# Fitting a minibinder around a proline on an AAA ATPase

A loop proline sits at the heart of this site on an AAA family ATPase from Streptomyces. Both helices of a 65-residue minibinder lean against its ring.

Target sequence: MSETFELMAQLTGDRPRCEEHDQFLPCMHWGCSSQFDEAPPDGGEVDSGDQQAVGGVNERSPRLDWFEAFSTDFSKVDWLPGKFMEQGQQVALVGDGKVGKTLIVHDWLYRCVTGRPFLGDQRRERLRVLYFDRENSLRDIVTRMMAFGAKPEDLQERFDYRRFPKFSGGLDAAPIAIAELMEIVECSEPDVVVLDTVSRFIEGKENDSDTWLALYRRLHAPLKDRGIACVRLDHMGKDSERGSRGSSAKSQDVDHVWELSRVDETSTHDETGDTVITTIRMKRTHTRTGIGDDVINIVRRGHKGLSGLWTPGMTRHEITDASEQRQQDQLIQTYVDELLARNAPPLGRDKLREWCAAKGVNFPGKDTVAAEVTKRFKAQRGA

Starting binder: SERERLKREIFILMITYDLLHIMKQYTQKNYPGDPDGIRIVSILDGMIEIVYKMLVDKQHELEDL

A model of the two together, with the target as the first chain:
């Protein structure tokens, strides 16, 4: 303390003051016009506190620098690709097995380690990932990576994947297990750590809040302190007891809880095989910050060949507003159906608008909607 | 255009990859344990690996346009 106090005393003797509020420039009084006036350079020298090497109190419990804190630009968020968490945050991702939560996470991490966009986000820095897996077969992992278009050289350096890691106890309960995990973290130097699934890494009861509080203290807090992001994958419960008790206990300490649900899935067959389109809703059911979107709508597209195997490099996840898109798609199809029913000629947009006006047929006023109606009508009429 | 050329090449490679796997599955089903069948599967695996790399490389080229 005394260094800061002495420094302020030294600085205050020569600095100009706001005439209205008798405060040093720039004036700190709320709404003062002198708030933006520059103070002239201070002629006094600032003592350096060499004794700070002796005081371990600030190393163990650092003092916040309020001037630095107030100067920080909080409008710039350090998002990981996909904008569902910031670097260093601790996040739970929850979904039942049919959603494909591991599939979307593997796609996300592949994009993170290769510097490719995820959900339209343009993060270009390649990240390092440490994945602890107690769920998936090697076949499933390789099949997914091939479906995304990965090659071994894309993954080898930056995607540190540990299948069925050996820890001496649960991460919630055993300090030695945490030490073993942190040793791997030090070697791997990850930006992101993943637990798949978190239930495989704990010893305590999942419906006991002490289990999750202990996991946060032993695992998440140290990772967050090091600026390492963490995603833990979790299963949906099967009854209402889980929803009322387990959810609250699991969500209290993490930065966000994202719940994934499958909204729709369609398969279209043609001469090349099946195109599979899955609509996924990612809903943030808990957040400590409120920053970012609370809903992310995702479409997964994939292709399964006549062999029955997923076509390499044809699986990807893309952002969409699924509810808004579905409503617009239904509206567009309503216009198309009326045009088909009325035997409209296959005209261009402007002429089709004129034809509709002459015949009393509804046609969209907005040019972008009208263009899509026209395109889809011609395709369905000629098919 | 370069984009349309890449799309055609990707389509050809998709069909080729799928056909090689169909032939592998046929051979494994109909000639299990047969020395000739085992040799044919080995040849098909080599072809599959080549086509896999070509397919994903072309897809990466298309994404970069």
């Amino acid at each position: 303390m005394s260094e800061t106090f002495e420094l302020m005393a030294q600085l205050t003797g020569d600095r100009p003051r706001c005439e209205e509020h008798d405060q040093f420039l720039p004036c700190m009084h709320w709404g003062c016009s002198s708030q933006f006036d520059e103070a002239p350079p201070d002629g006094g020298e600032v003592d350096s506190g060499d004794q700070q090497a002796v005081g371990g109190v600030n190393e163990r419990s650092p003092r916040l620098d309020w001037f630095e804190a107030f100067s920080t630009d909080f409008s710039k968020v350090d998002w990981l690709p996909g904008k569902f968490m910031e670097q260093g945050q601790q996040v739970a991702l929850v979904g039942d097995g049919k959603v494909g939560k591991t599939l979307i996470v593997h796609d996300w991490l592949y994009r993170c380690v290769t510097g490719r966009p995820f959900l339209g986000d343009q993060r270009r820095e390649r990240l390092r990932v440490l994945y602890f897996d107690r769920e998936n077969s090697l076949r499933d992992i390789v099949t997914r990576m091939m479906a995304f278009g990965a090659k071994p050289e894309d993954l080898q350096e930056r995607f540190d994947y540990r299948r069925f890691p050996k820890f001496s106890g649960g991460l919630d309960a055993a300090p030695i297990a945490i030490a073993e995990l942190m040793e791997i973290v030090e070697c791997s130097e990850p930006d992101v750590v993943v637990l798949d699934t978190v239930s495989r890494f704990i010893e305590g009861k999942e419906n006991d809040s002490d289990t999750w509080l202990a996991l946060y203290r032993r695992l998440h807090a140290p990772l967050k302190d090091r600026g390492i992001a963490c995603v833990r994958l979790d299963h949906m419960g099967k009854d209402s007891e889980r929803g009322s008790r387990g959810s609250s206990a699991k969500s209290q300490d993490v930065d966000h809880v994202w719940e994934l649900s499958r909204v729709d899935e369609t398969s279209t067959h043609d001469e090349t095989g099946d195109t599979v389109i899955t609509t996924i809703r990612m809903k943030r059911t808990h957040t400590r910050t409120g920053i970012g979107d609370d809903v992310i709508n995702i479409v997964r597209r994939g292709h399964k060949g006549l062999s029955g195997l997923w076509t390499p490099g044809m699986t990807r996840h893309e952002i969409t507003d699924a509810s808004e898109q579905r409503q617009q798609d239904q509206l567009i199809q309503t216009y198309v159906d009326e045009l088909l029913a009325r035997n409209a000629p296959p005209l261009g947009r402007d002429k089709l608008r004129e034809w509709c006006a002459a015949k009393g047929v509804n046609f969209p006023g907005k040019d972008t909607v009208a263009a899509e109606v026209t395109k889809r009508f011609k395709a369905q009429r000629g098919a | 255009s370069e984009r349309e050329r890449l799309k055609r090449e990707i389509f050809i490679l998709m069909i080729t990859y799928d056909l090689l796997h169909i032939m592998k599955q046929y051979t494994q089903k109909n000639y299990p344990g047969d020395p000739d069948g085992i040799r044919i599967v080995s040849i098909l695996d080599g072809m599959i690996e080549i086509v896999y790399k070509m397919l994903v490389d072309k897809q990466h080229e298309l994404e970069d346009l």

Nothing here is measured in the lab: all structures and binding effects are computational predictions.

The proline is P312. Residues numbered above 65 belong to the target, and the rest to the binder unless stated otherwise. Each variant is built on, and compared with, the baseline, meaning the best design so far.

## Helix 2 and the arginine patch

Problem: Estimate whether K53R/H60W improves, impairs, or maintains binding.

Solution: It improves predicted binding and becomes the baseline. W60 keeps histidine's hydrogen bonds to Y110 and the G149 backbone, drops the one to R116, and rests against Y110, R111, R116 and R316. Broad aromatic rings generally suit arginine's flat, charged group. Where K53 has no stable partner, R53 touches K151, despite their like charges, and forms a salt bridge with E153. Either substitution could contribute.

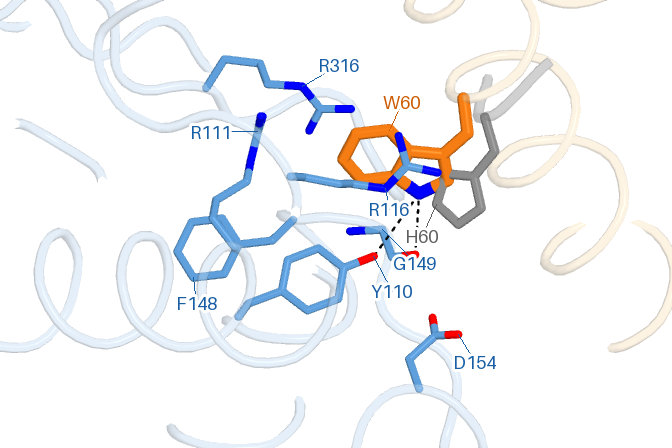
H60W near Y110, R111, R116 and R316, with the old side chain gray, the new one orange and target residues blue. Dashes in these pictures mark polar contacts in a single prediction; the text goes by what most predictions agree on, which may be fewer bonds.

Problem: Quick sanity check on Q59A: gain, loss, or wash?

Solution: A predicted gain, carried forward. Alanine gives up a hydrogen bond to the P312 backbone but stays against G313. Elsewhere, I10 meets M314, M14 meets H303 and Y52 meets K151, while I22 leaves L306. The smaller side chain may let the helices settle better.

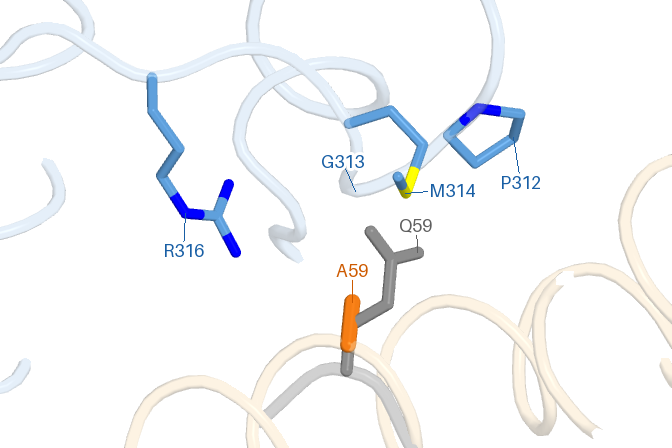
Q59A beside target P312, G313 and M314.

## Both helices around the proline loop

Problem: Does D18N/Y52N weaken the interaction?

Solution: Yes, the modelled interaction weakens greatly. N18 picks up a hydrogen bond to the T272 backbone but loses aspartate's bonds to S307, which I22 and Q25 also release. N52 still touches P312 but lacks tyrosine's reach to M146, K151 and the A150 backbone. Either loss could matter.

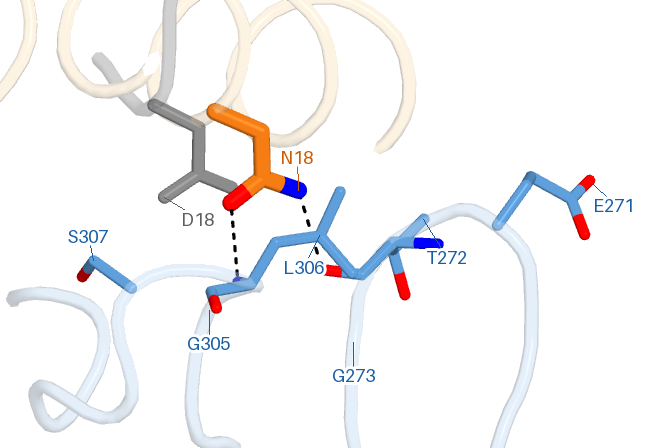
D18N near target T272, L306 and S307.

Problem: In what direction, if any, would R53Q/L55Y move binding?

Solution: Sharply downward, in the prediction. In the baseline, R53 pairs with E153 and L55 lies against P312. Tyrosine might crowd the proline, but the variant cannot be placed reliably on the target, so its contacts offer no explanation.

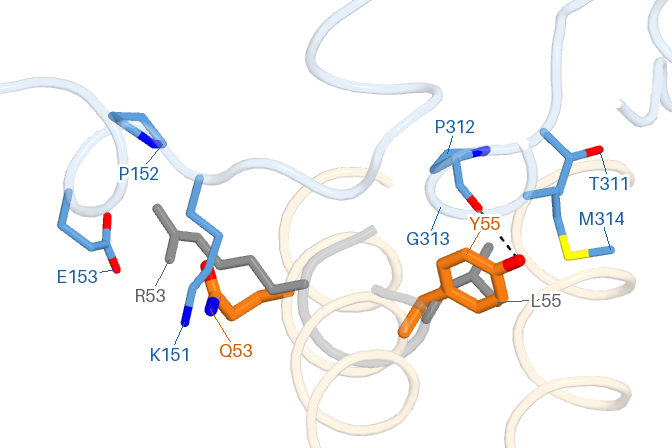
R53Q/L55Y with target K151, E153 and P312.

## The charged edge and the helix 1 contacts

Problem: Would I15M/E63R improve, impair, or maintain binding?

Solution: It roughly maintains predicted binding, and the baseline stays. M15 sits against T272, which isoleucine only grazes. R63 trades salt bridges with R111 and R316 for like-charge neighbors, yet leans on R316 and hydrogen-bonds to the T315 backbone. Gains and losses plausibly cancel.

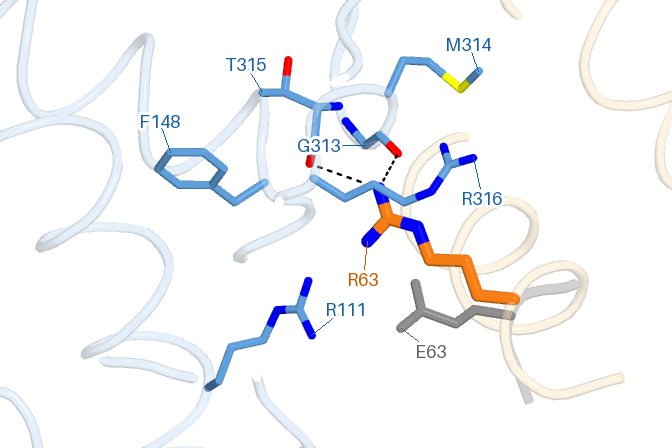
E63R near target R111, T315 and R316.

Problem: Is Q25K/D57W a gain, a loss, or a wash?

Solution: A computed loss. Q25's hydrogen bond to the S307 backbone and D57's salt bridge with K151 both disappear, and neither replacement finds a lasting partner. A large ring presumably offers little without a surface to cover.

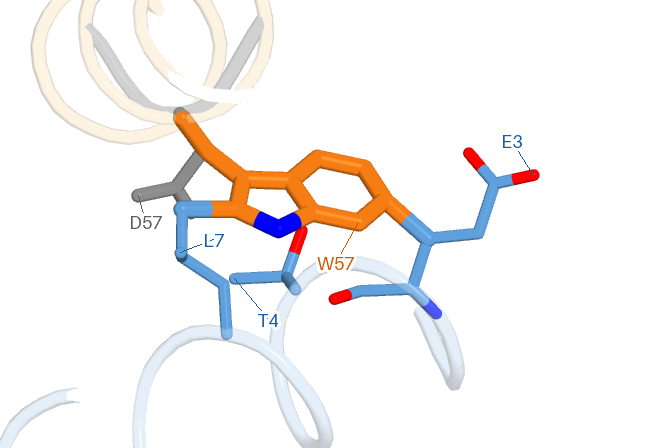
D57W with target E3, T4 and L7, the old binder overlaid on the new pose.

Problem: Does F11L/R53E/W60D weaken the interaction?

Solution: Yes, it is predicted to weaken. L11 and E53 only brush T272 and K151, respectively, and the bridge to E153 is gone. D60 forms a salt bridge with R116 but surrenders tryptophan's packing and hydrogen bonds. The blame cannot be divided here.

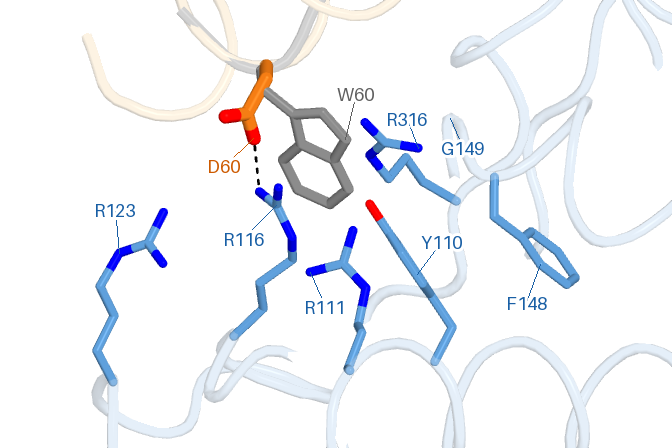
W60D among target Y110, R111, R116 and R316.

Problem: Which way, if any, would F11I/D18N/Y52T move binding?

Solution: Far downward, by computation. I11 scarcely reaches T272, N18 again lets go of S307, and T52 retains only P312. Both variants that combine D18N with a smaller residue at 52 fare badly, though neither separates the two effects.

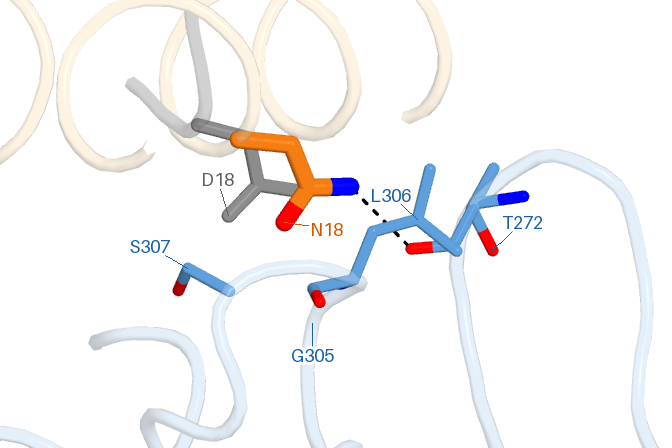
D18N beside target T272, G305, L306 and S307.

Problem: Estimate whether M14S improves, impairs, or maintains binding.

Solution: It impairs predicted binding. Methionine rests against H303, whereas short, polar serine hardly reaches H303 or T311. D18 also loses its bond to the S307 backbone and Y52 leaves K151, suggesting that the lost packing unsettles other contacts.

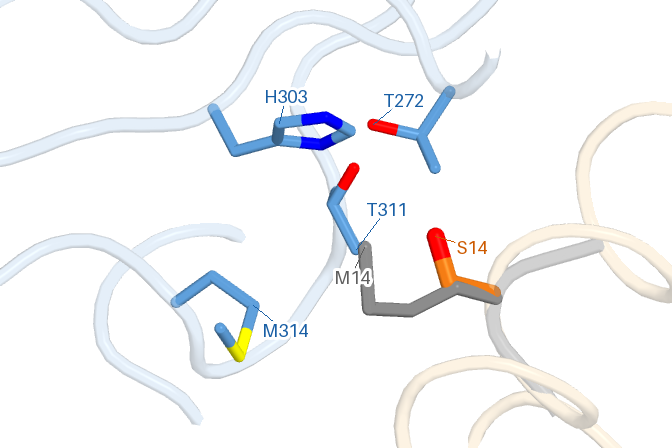
M14S near target H303, T311 and M314.

## Packing on P312 and K151

Problem: Quick check on L55V/V56A/E63K: gain, loss, or wash?

Solution: A large predicted loss. V55 still meets P312, but A56 loses K151 and P312, keeping only G149. K63 touches R316 without glutamate's salt bridges. Since an earlier variant tolerates a positive charge at 63, thinner packing is a reasonable suspect, though unproven.

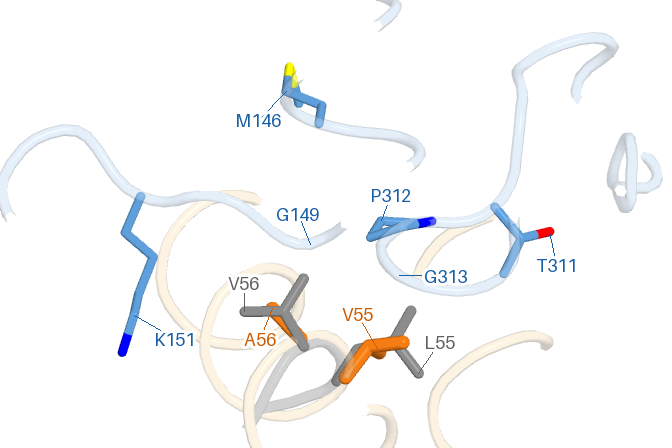
L55V/V56A beside target G149, K151 and P312.

Problem: Does I10L/Y17H weaken the interaction?

Solution: No, the modelled interaction is essentially unaffected, and the baseline stays. L10 takes over isoleucine's contact with M314, and H17 takes over tyrosine's with P312. Exchanging one greasy chain for another, and one ring for another, seems to preserve the fit.

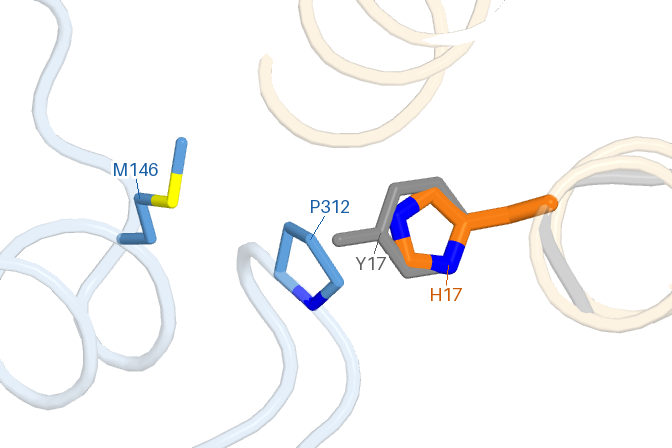
Y17H with target M146 and P312.

Problem: In what direction, if any, would Q25K/R53K move binding?

Solution: Predicted binding stays about level, so neither substitution is kept. This time K25 preserves the bond to the S307 backbone. K53 touches K151 but lacks the bridge to E153. That hints that H60W drives the gain in K53R/H60W, and D57W the loss in Q25K/D57W, although neither is tested alone.

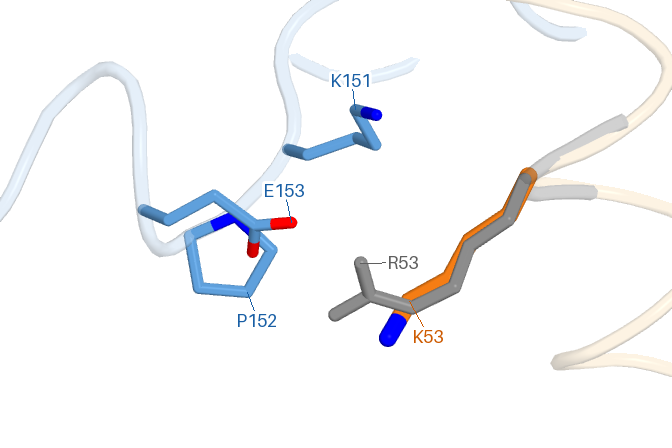
R53K near target K151, P152 and E153.

## From the arginine patch to the S307 loop

Problem: Would I22L/W60D improve, impair, or maintain binding?

Solution: It impairs computed binding. L22 keeps isoleucine's contact with S307. D60 exchanges tryptophan's broad coverage for a salt bridge with R116, while D64 loses its own bridge to that arginine. Both W60D variants decline, suggesting that opposite charge cannot replace the ring.

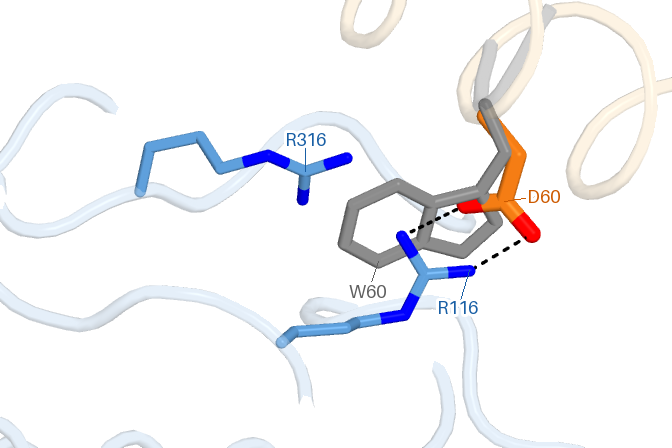
W60D with target R116 and R316, the old binder overlaid on the new pose.

Problem: Quick sanity check on A59R/E63R: gain, loss, or wash?

Solution: A heavy predicted loss. R59 adds a hydrogen bond to the G313 backbone and contact with M314, but brings positive charge near R316. R63 faces R111 and R316 without salt bridges or its earlier bond to T315. Accumulated repulsion is a plausible cause.

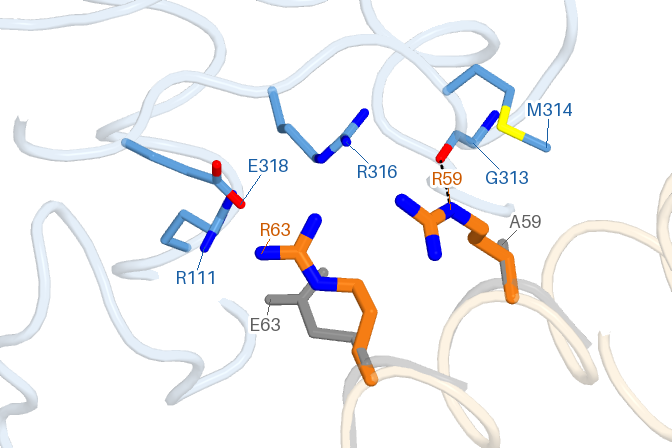
A59R/E63R near target R111, G313, M314 and R316.

Problem: Does M14S/D18H/H21N weaken the interaction?

Solution: No, the predicted interaction tightens, and this becomes the baseline. H18 gives up aspartate's backbone hydrogen bonds but keeps the bond to the S307 side chain, adds one to T311, and extends its packing to L309 and T311. N21 holds the L309 contact, I22 regains L306, and S14 again hardly reaches the target. Because M14S alone hurts, the other substitutions apparently compensate, with the contacts pointing toward H18.

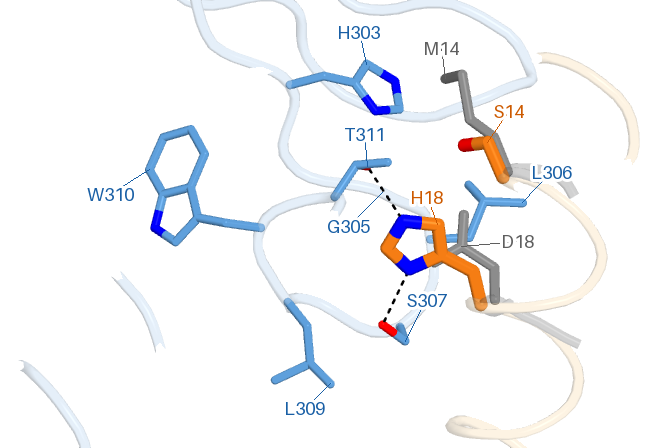
M14S/D18H near target H303, S307, L309 and T311.

## What this target wants

The best design carries M14S/D18H/H21N/K53R/Q59A/H60W. It is predicted to bind far better than the start, with a confidently modelled interface.

Final binder: SERERLKREIFILSITYHLLNIMKQYTQKNYPGDPDGIRIVSILDGMIEIVYRMLVDKAWELEDL

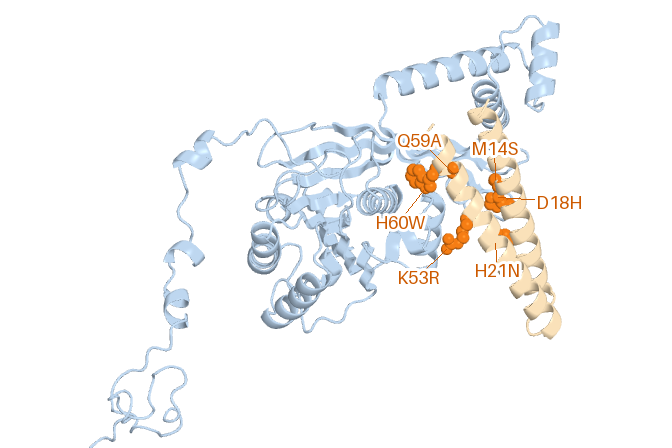
The whole final complex, with the target pale blue, the binder pale orange and side chains that differ from the start as orange spheres.

On helix 2, the predictions favor tryptophan at 60 against Y110 and the arginines, small alanine at 59, and the aromatic and hydrophobic packing of Y52, L55 and V56 around P312. An acid at 57, facing K151, looks worth keeping.

On helix 1, they favor a side chain at 18 that hydrogen-bonds to S307, with histidine also reaching T311. Methionine at 14 beats serine when compared alone, even though the best design carries serine. Positions 10 and 17, like 53 on helix 2, appear to accept similar side chains.

The predictions argue against aspartate at 60, asparagine at 18 combined with a small residue at 52, disturbing the packing at 55 and 56, and placing arginines at both 59 and 63. These warnings come from combined substitutions, so each position's share remains an inference.